# Side-chain replacements in a minibinder against a GyrI-like protein

The target is a GyrI-like domain-containing protein.

Target sequence: MKYQITERNEPERHLAVTRFTTTVAEISTRMGAAFATVFGYLAEHGIDPAGAPTAYYVMGEDTFEVRVGCEVRDPVKPDDPIEPFVLPAAVTLSTVHVGPYDDLPNAYDALGTRAGELGLTLDPMHMWEEYLTGPEVPPNSQRTEIHWPLAA

Starting binder: KTWAEQFEQPGGISEHILKLLYVLIRYLRLQGDTERNRELVRRYKRMFLPGAEKVPADVEEEKAYVLQ

Predicted structure:
């Protein structure tokens, strides 16, 4: 798959999220439940999403931390399990992957290769994804935007 | 179809994250053999070990590269 890769100045964004620590084996179930919780909360409170469903990853020691949610116009107040999250402004390499989620690593591999060509260093500890198509869309037509920030 | 069903199906998010760890290790090794990069590689290898001793067949080539 060929990827169109862009270097972007991503702005700081305010997200409404739920946060959890997970393993590889558990993340599918945990993310699904977390998105349902966040979007259920927003609908119940009349809060309109201002952006696509988002997953923000922080790589840890034996597990990793995930924040899932979406951008909101006004920061939410903490209301367990919902919390505000400030997605930091960053310079990223970004691309859109079309296809199944388990092929997303091909896009990351392309981003890493492109970073090398440009003399850039990516942050191996942080990245985020935006799911541009809903769960009703077949896997081969799924669209996912990847943001991989440069190392500080 | 729900988000849970979308993420849990074969070819879903767990397989993505497992394969992503291999890509991250490959990336770190191509960046250079530094103490920081060796530490991050050890960290990411530990993420494979809890409950995951076998990789999907379609990543065996990447596994061989990463584990060298």
């Amino acid at each position: 798959m060929k990827y169109q890769i862009t270097e972007r100045n991503e702005p700081e964004r305010h997200l409404a999220v739920t946060r959890f620590t997970t393993t590889v084996a558990e993340i599918s179930t945990r993310m699904g439940a977390a998105f349902a919780t966040v979007f259920g909360y927003l609908a119940e409170h009349g809060i309109d999403p201002a952006g696509a469903p988002t997953a923000y990853y922080v790589m840890g020691e034996d597990t990793f931390e995930v924040r899932v949610g979406c951008e909101v116009r006004d920061p939410v107040k903490p209301d367990d399990p919902i919390e505000p999250f400030v997605l930091p402004a960053a310079v990223t390499l970004s691309t859109v992957h079309v296809g199944p989620y388990d092929d997303l690593p091909n896009a990351y591999d392309a981003l890493g290769t492109r970073a090398g060509e440009l003399g850039l260093t990516l942050d191996p500890m942080h990245m985020w994804e935006e799911y541009l198509t809903g769960p009703e869309v077949p896997p081969n037509s799924q669209r996912t935007e990847i943001h991989w920030p440069l190392a500080a | 179809k729900t988000w849970a069903e979308q993420f849990e199906q074969p070819g879903g998010i767990s397989e993505h994250i497992l394969k992503l760890l291999y890509v991250l290790i490959r990336y770190l090794r191509l960046q250079g053999d530094t103490e920081r990069n060796r530490e991050l590689v050890r960290r990411y290898k530990r993420m494979f070990l809890p409950g995951a001793e076998k990789v999907p067949a379609d990543v065996e080539e990447e596994k061989a590269y990463v584990l060298q």

The structures are computed, and every statement about binding is a prediction drawn from a modeled interface, not a measurement.

## Helix 2 and its neighbors in helix 1

The first mutant is K19E/L21V/V23A, all in binder helix 2. K19 makes a salt bridge and a hydrogen bond with target D102, L21 grazes target V24, and V23 rests against target P105, Y108 and D109. Predicted binding is greatly reduced, so the starting design remains the current lead. E19 loses its bonds to D102, V21 makes no steady contact, and A23 hardly reaches the target. Charge reversal and lost packing are both plausible causes.

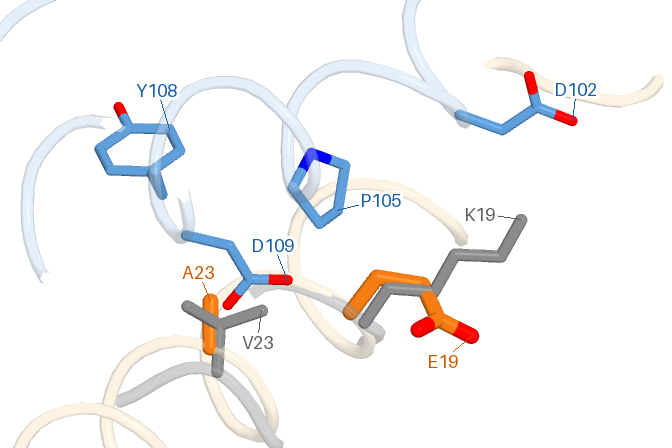
V23A and K19E near target D102, P105, Y108 and D109, with old side chains gray, new ones orange and target residues blue. Each close-up shows one of several predicted models, with close polar atoms joined by dashes; only those that persist from model to model count as bonds in the text.

In F7R/Y27F, the original F7 lies among target S28, M31, G32, F35, Y101 and Y131, while Y27 contacts target G112, L122 and W148 and hydrogen-bonds to the L122 backbone. The pair is expected to hurt badly. R7 keeps only Y131, and F27 loses the hydrogen bond and W148. Either a charge in a hydrophobic pocket or the missing hydroxyl could be responsible.

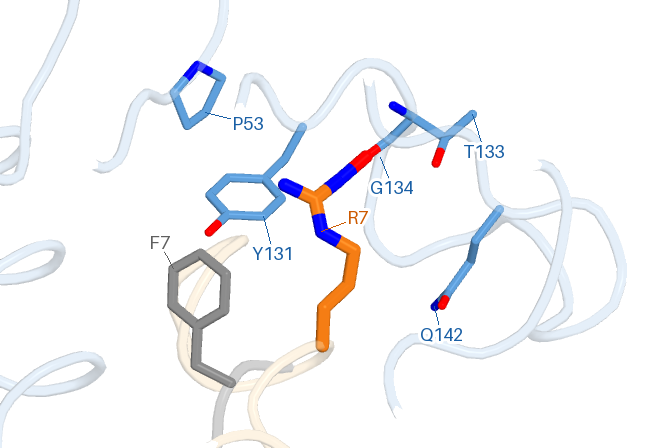
F7R near target P53, Y131, T133 and G134, with the old binder laid onto the new pose.

Q6L replaces a helix 1 glutamine lying against target Y101 and P135. It is predicted to be beneficial and becomes the current lead. Leucine keeps those partners and adds target Q142, probably because an aliphatic side chain suits the tyrosine and proline rings better than an amide does.

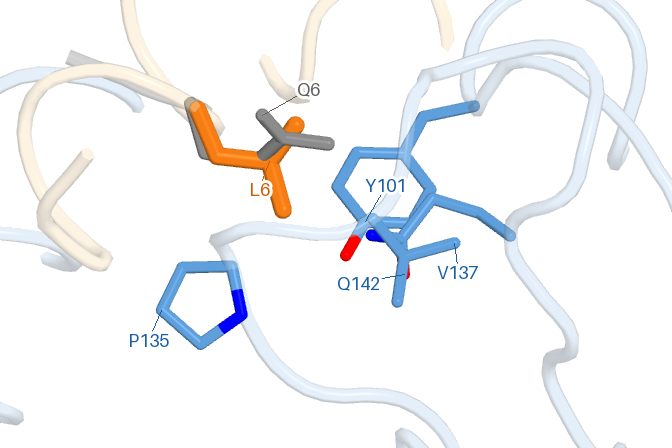
Q6L beside target Y101, P135 and Q142.

A4S adds a hydroxyl to an alanine that sits against target G32. Predicted binding is essentially unchanged, and alanine stays. Serine only brushes target G32 and A33, suggesting that this contact matters little.

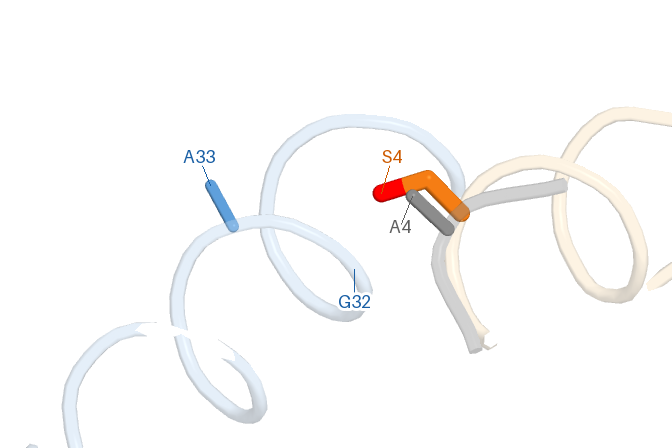
A4S beside target G32 and A33.

I13T alters a helix 2 residue nestled against target I27, M31 and Y101. The replacement is predicted to be strongly deleterious. Threonine touches target I27 and S28 but loses M31 and Y101, so it is probably too small and polar for this pocket.

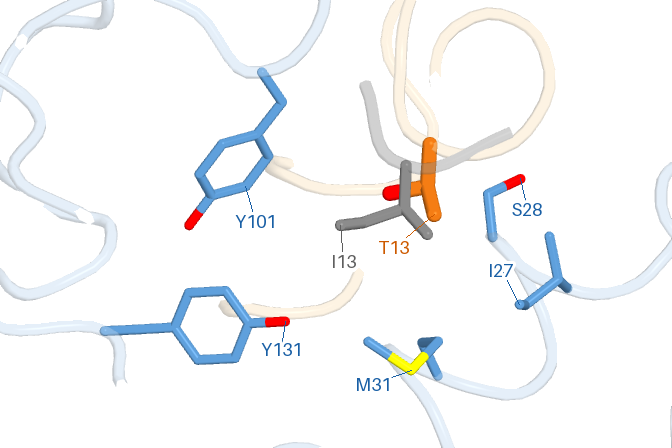
I13T among target I27, S28, M31 and Y101.

Y27D removes the ring that lies against target G112, L122 and W148, along with its backbone hydrogen bond. Predicted binding falls sharply. Aspartate only skims G112 and W148, and nearby binder L24 and L28 also lose contacts. A short, charged group seems a poor substitute on this nonpolar surface.

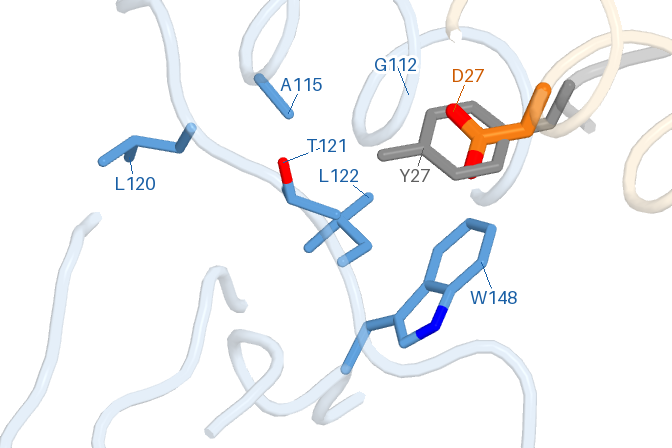
Y27D near target G112, L122 and W148.

## The middle of helix 2 and the edge of helix 3

K19H/V23A/R46Y changes the lysine paired with target D102, the valine against target P105, Y108 and D109, and a helix 3 arginine in light contact with target E61 and D62. It is expected to hurt considerably. H19 retains only P105, A23 makes faint contact, and Y46 has no steady partner. As with K19E/L21V/V23A, the salt bridge and valine packing go together, so their costs cannot be separated.

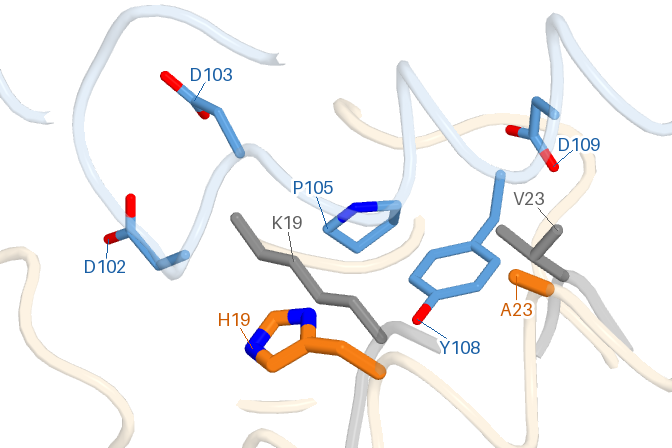
V23A and K19H near target D102, P105, Y108 and D109.

I17F enlarges a residue seated against target I27, Y57 and F64. Predicted binding is reduced. The ring keeps these neighbors and adds target V24, but binder H16 loses packing against target Y101 and E129, and V23 against target P105. The extra bulk may shift helix 2.

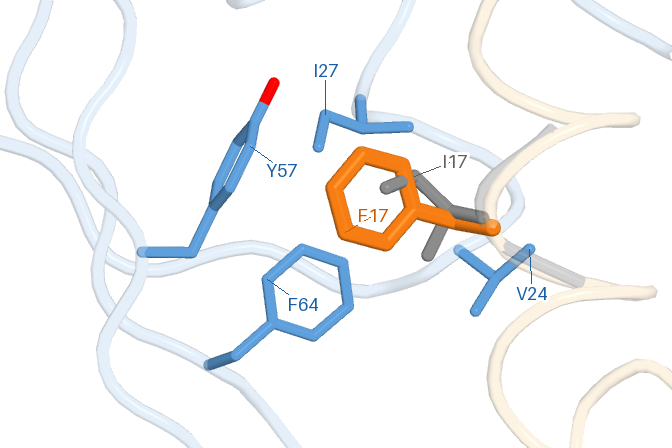
I17F among target V24, I27, Y57 and F64.

M47I changes the helix 3 methionine that lies along target M59, G60, E61, D62 and F64. It is predicted to be neutral and is not kept. Isoleucine trades G60 and E61 for target T63, so this loop apparently accepts either hydrophobic shape.

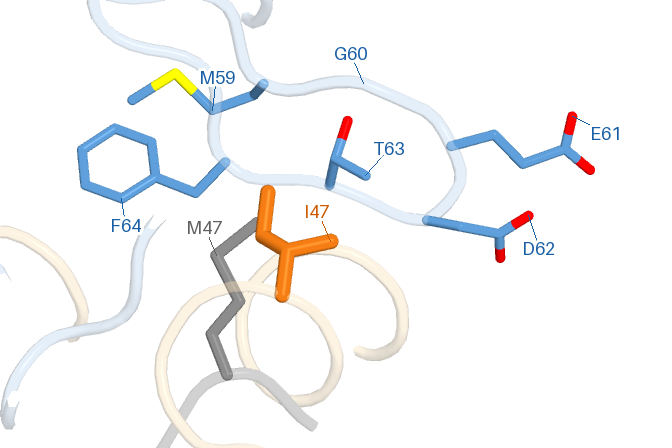
M47I along target M59 through F64.

## The Y101 and W148 patches and their surroundings

L6A/Y27L shortens both the leucine against target Y101, P135 and Q142 and the tyrosine against target G112, L122 and W148. This combination is expected to hurt. A6 retains only P135, and L27 only W148, without the hydrogen bond to L122. Lost coverage at either site could explain the result.

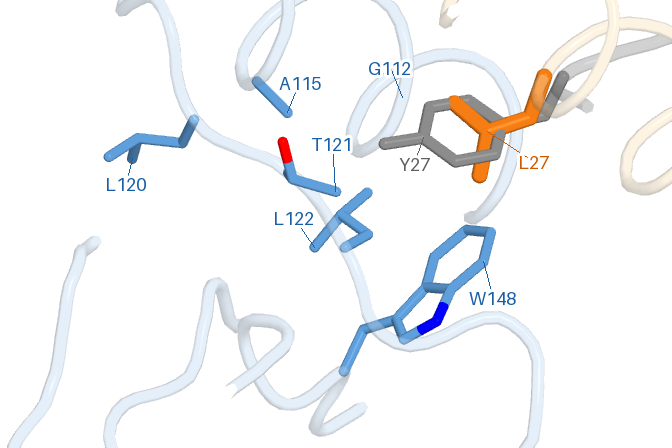
Y27L near target G112, L122 and W148.

L6F/L18F puts rings in place of L6, on the same Y101 patch, and L18, which contacts target V24. The pair is predicted to be deleterious. F6 keeps the leucine's partners, while F18 only grazes V24. The added bulk brings no new partners, but the contacts do not clearly explain the decline.

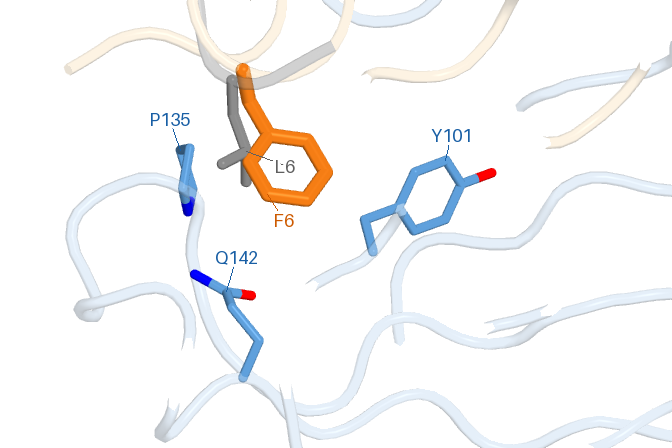
L6F beside target Y101, P135 and Q142.

F7W/L21Y enlarges F7, which in the current lead rests against target M31, F35 and Y101, and L21, which brushes target V24 and M59. Predicted binding is much reduced. W7 adds target Y131 and Y21 finds no steady contact; meanwhile binder W3 loses target F35 and I13 loses target Y101. The indole may crowd its neighbors, though L21Y could also contribute.

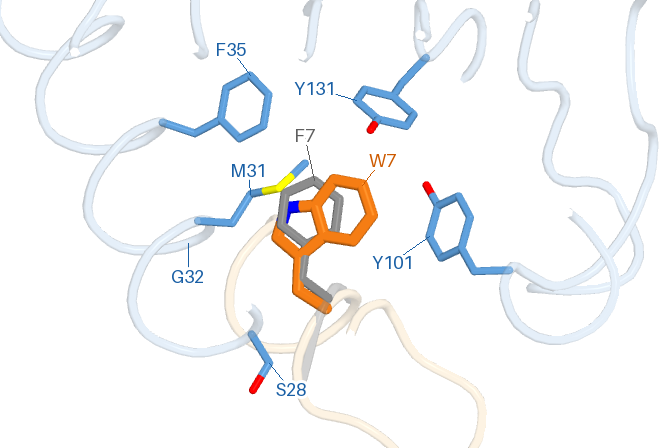
F7W among target M31, F35, Y101 and Y131.

G12L/L40I replaces a loop glycine lightly touching target Y101 and D102, and a helix 3 leucine against target M125. The mutant is predicted to be severely deleterious. L12 settles against Y101 and I40 adds target P124, but binder G11 loses its backbone hydrogen bond to D102 and I13 loses target M31. The turn may need glycine, although that replacement is not tested alone.

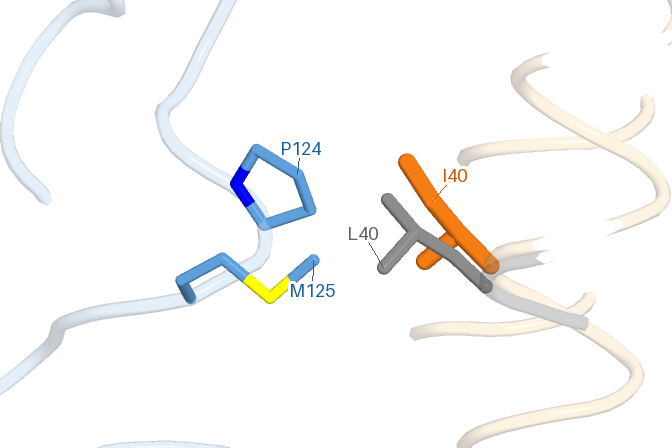
L40I beside target P124 and M125.

L6E puts a charge where leucine covers target Y101, P135 and Q142. It is expected to hurt. Glutamate still meets Y101 and P135 and hydrogen-bonds to Q142, but this probably does not repay the cost of partly burying a carboxylate. Like Q6L, it points to a nonpolar preference here.

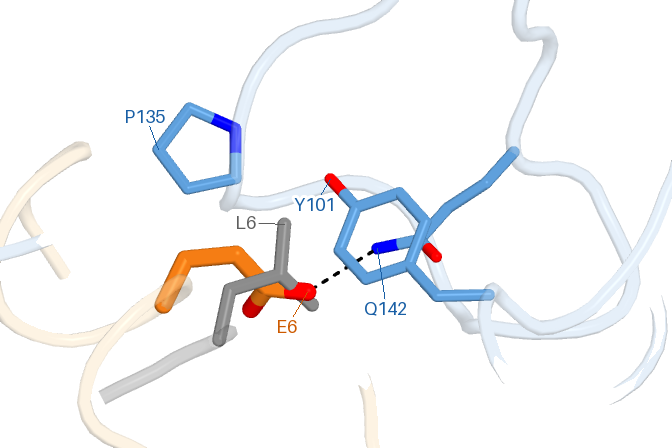
L6E beside target Y101, P135 and Q142.

## The N-terminus and the surface around target V24

K1Q/A57S changes the terminal lysine, which brushes target P135 and E136, and a loop alanine with no steady target contact. Predicted binding is reduced. Q1 hydrogen-bonds to the P135 backbone and S57 stays off the interface. Binder W3 and M47 lose some contacts, but the cause is unclear.

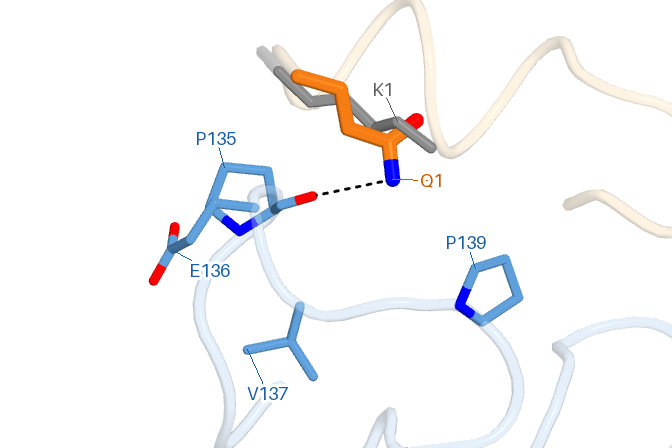
K1Q near target P135 and E136.

K1M/L18A/G51A replaces that same lysine, the leucine against target V24, and a helix 3 glycine that has no steady partner. The combination is expected to help, and it becomes the current lead. M1 and A18 touch the target only lightly, while A51 and binder I17 now meet V24. Alanine may both steady helix 3 and add packing, but no single replacement can be credited.

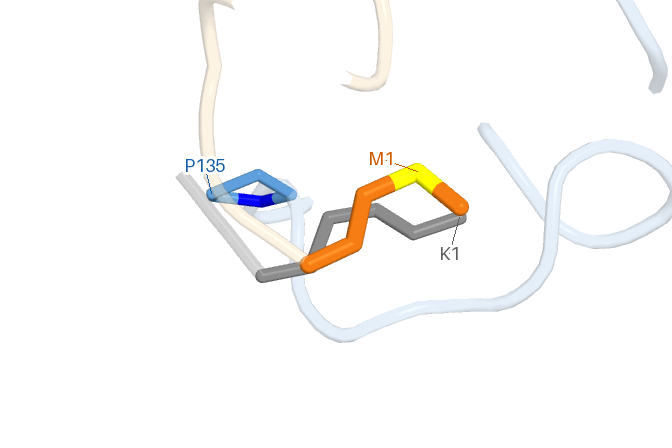
K1M beside target P135.

A18L/P50A restores leucine where alanine grazes target V24 and removes a helix 3 proline with no steady target contact. Predicted binding is improved, making this the current lead. L18 still only grazes V24 and A50 stays out of contact, but binder S14 gains hydrogen bonds to the backbone of target A25 and S28, and L40 reaches target P124. The benefit may be indirect, perhaps from a more regular helix without proline.

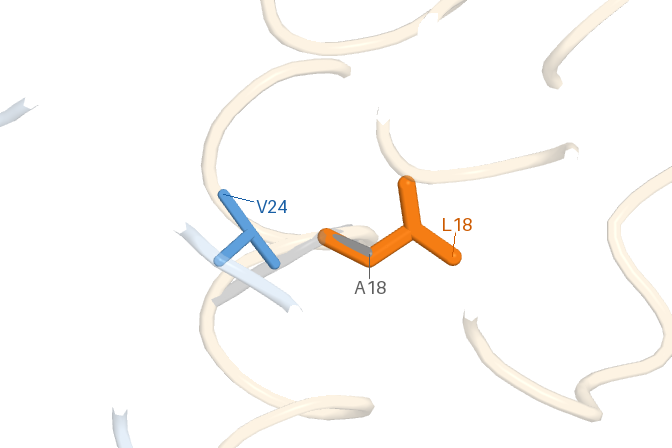
A18L beside target V24.

## Target S28, T29 and the W148 patch

E8Y/L24F/Y27T changes E8, against target S28 and T29; L24, against target M59, M127 and W148; and Y27, with its ring packing and hydrogen bond to target L122. It is predicted to be deleterious. Y8 keeps its partners and F24 adds target P124, but T27 retains only W148. Losing the tyrosine is a likely contributor, given the other mutants at that position.

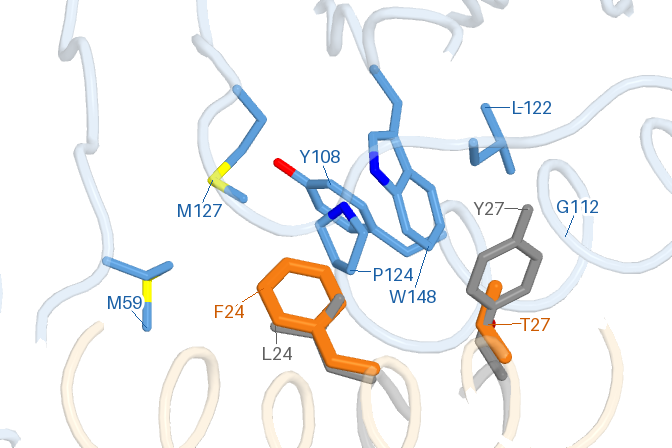
L24F and Y27T among target M59, G112, L122, P124, M127 and W148.

E8N changes only the glutamate against target S28 and T29. Predicted binding is about the same, and glutamate stays. Asparagine hydrogen-bonds to T29 and the S28 backbone, perhaps merely replacing bonds it would make to water.

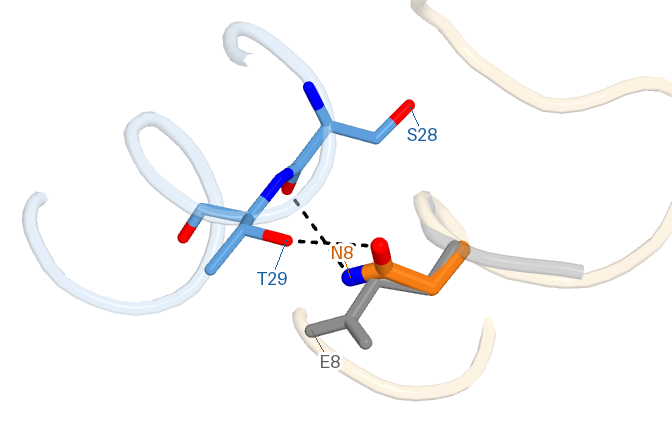
E8N beside target S28 and T29.

## What this target wants from a binder

The best design carries K1M/Q6L/P50A/G51A, with L18 restored. Its modeled interface is confident, and its predicted binding is greatly improved over the start.

Final binder: MTWAELFEQPGGISEHILKLLYVLIRYLRLQGDTERNRELVRRYKRMFLAAAEKVPADVEEEKAYVLQ

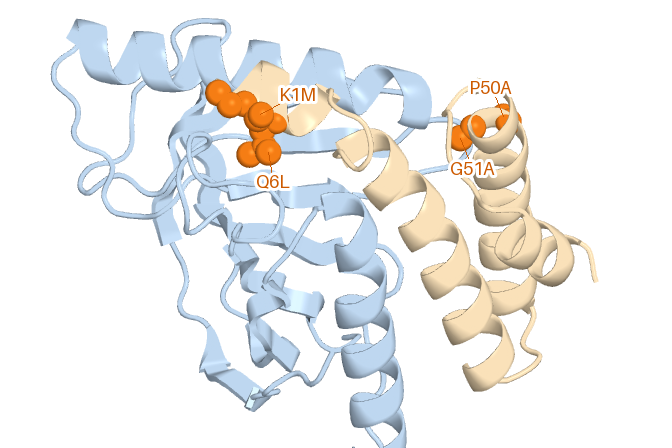
The final complex, with the target pale blue, the binder pale orange and side chains that differ from the start as orange spheres.

The predictions favor well-fitted hydrophobic side chains around target M31, Y101 and P135: leucine at binder position 6, isoleucine at 13 and, on evidence from double mutants, phenylalanine at 7. Isoleucine is preferred to phenylalanine at 17. Position 27 favors tyrosine, which can both cover target W148 and hydrogen-bond to the L122 backbone.

Combined mutants support keeping K19 opposite target D102, V23 against target P105 and Y108, and glycine at 12. Alanines at 50 and 51 accompany predicted gains, though neither is isolated. Positions 4, 8 and 47 tolerate the modest changes tried alone.

The predictions argue against polar or charged groups at 6 and 13, extra bulk in already filled pockets, and shortening Y27. An added contact or hydrogen bond is no guarantee of better predicted binding, especially when neighboring residues lose theirs.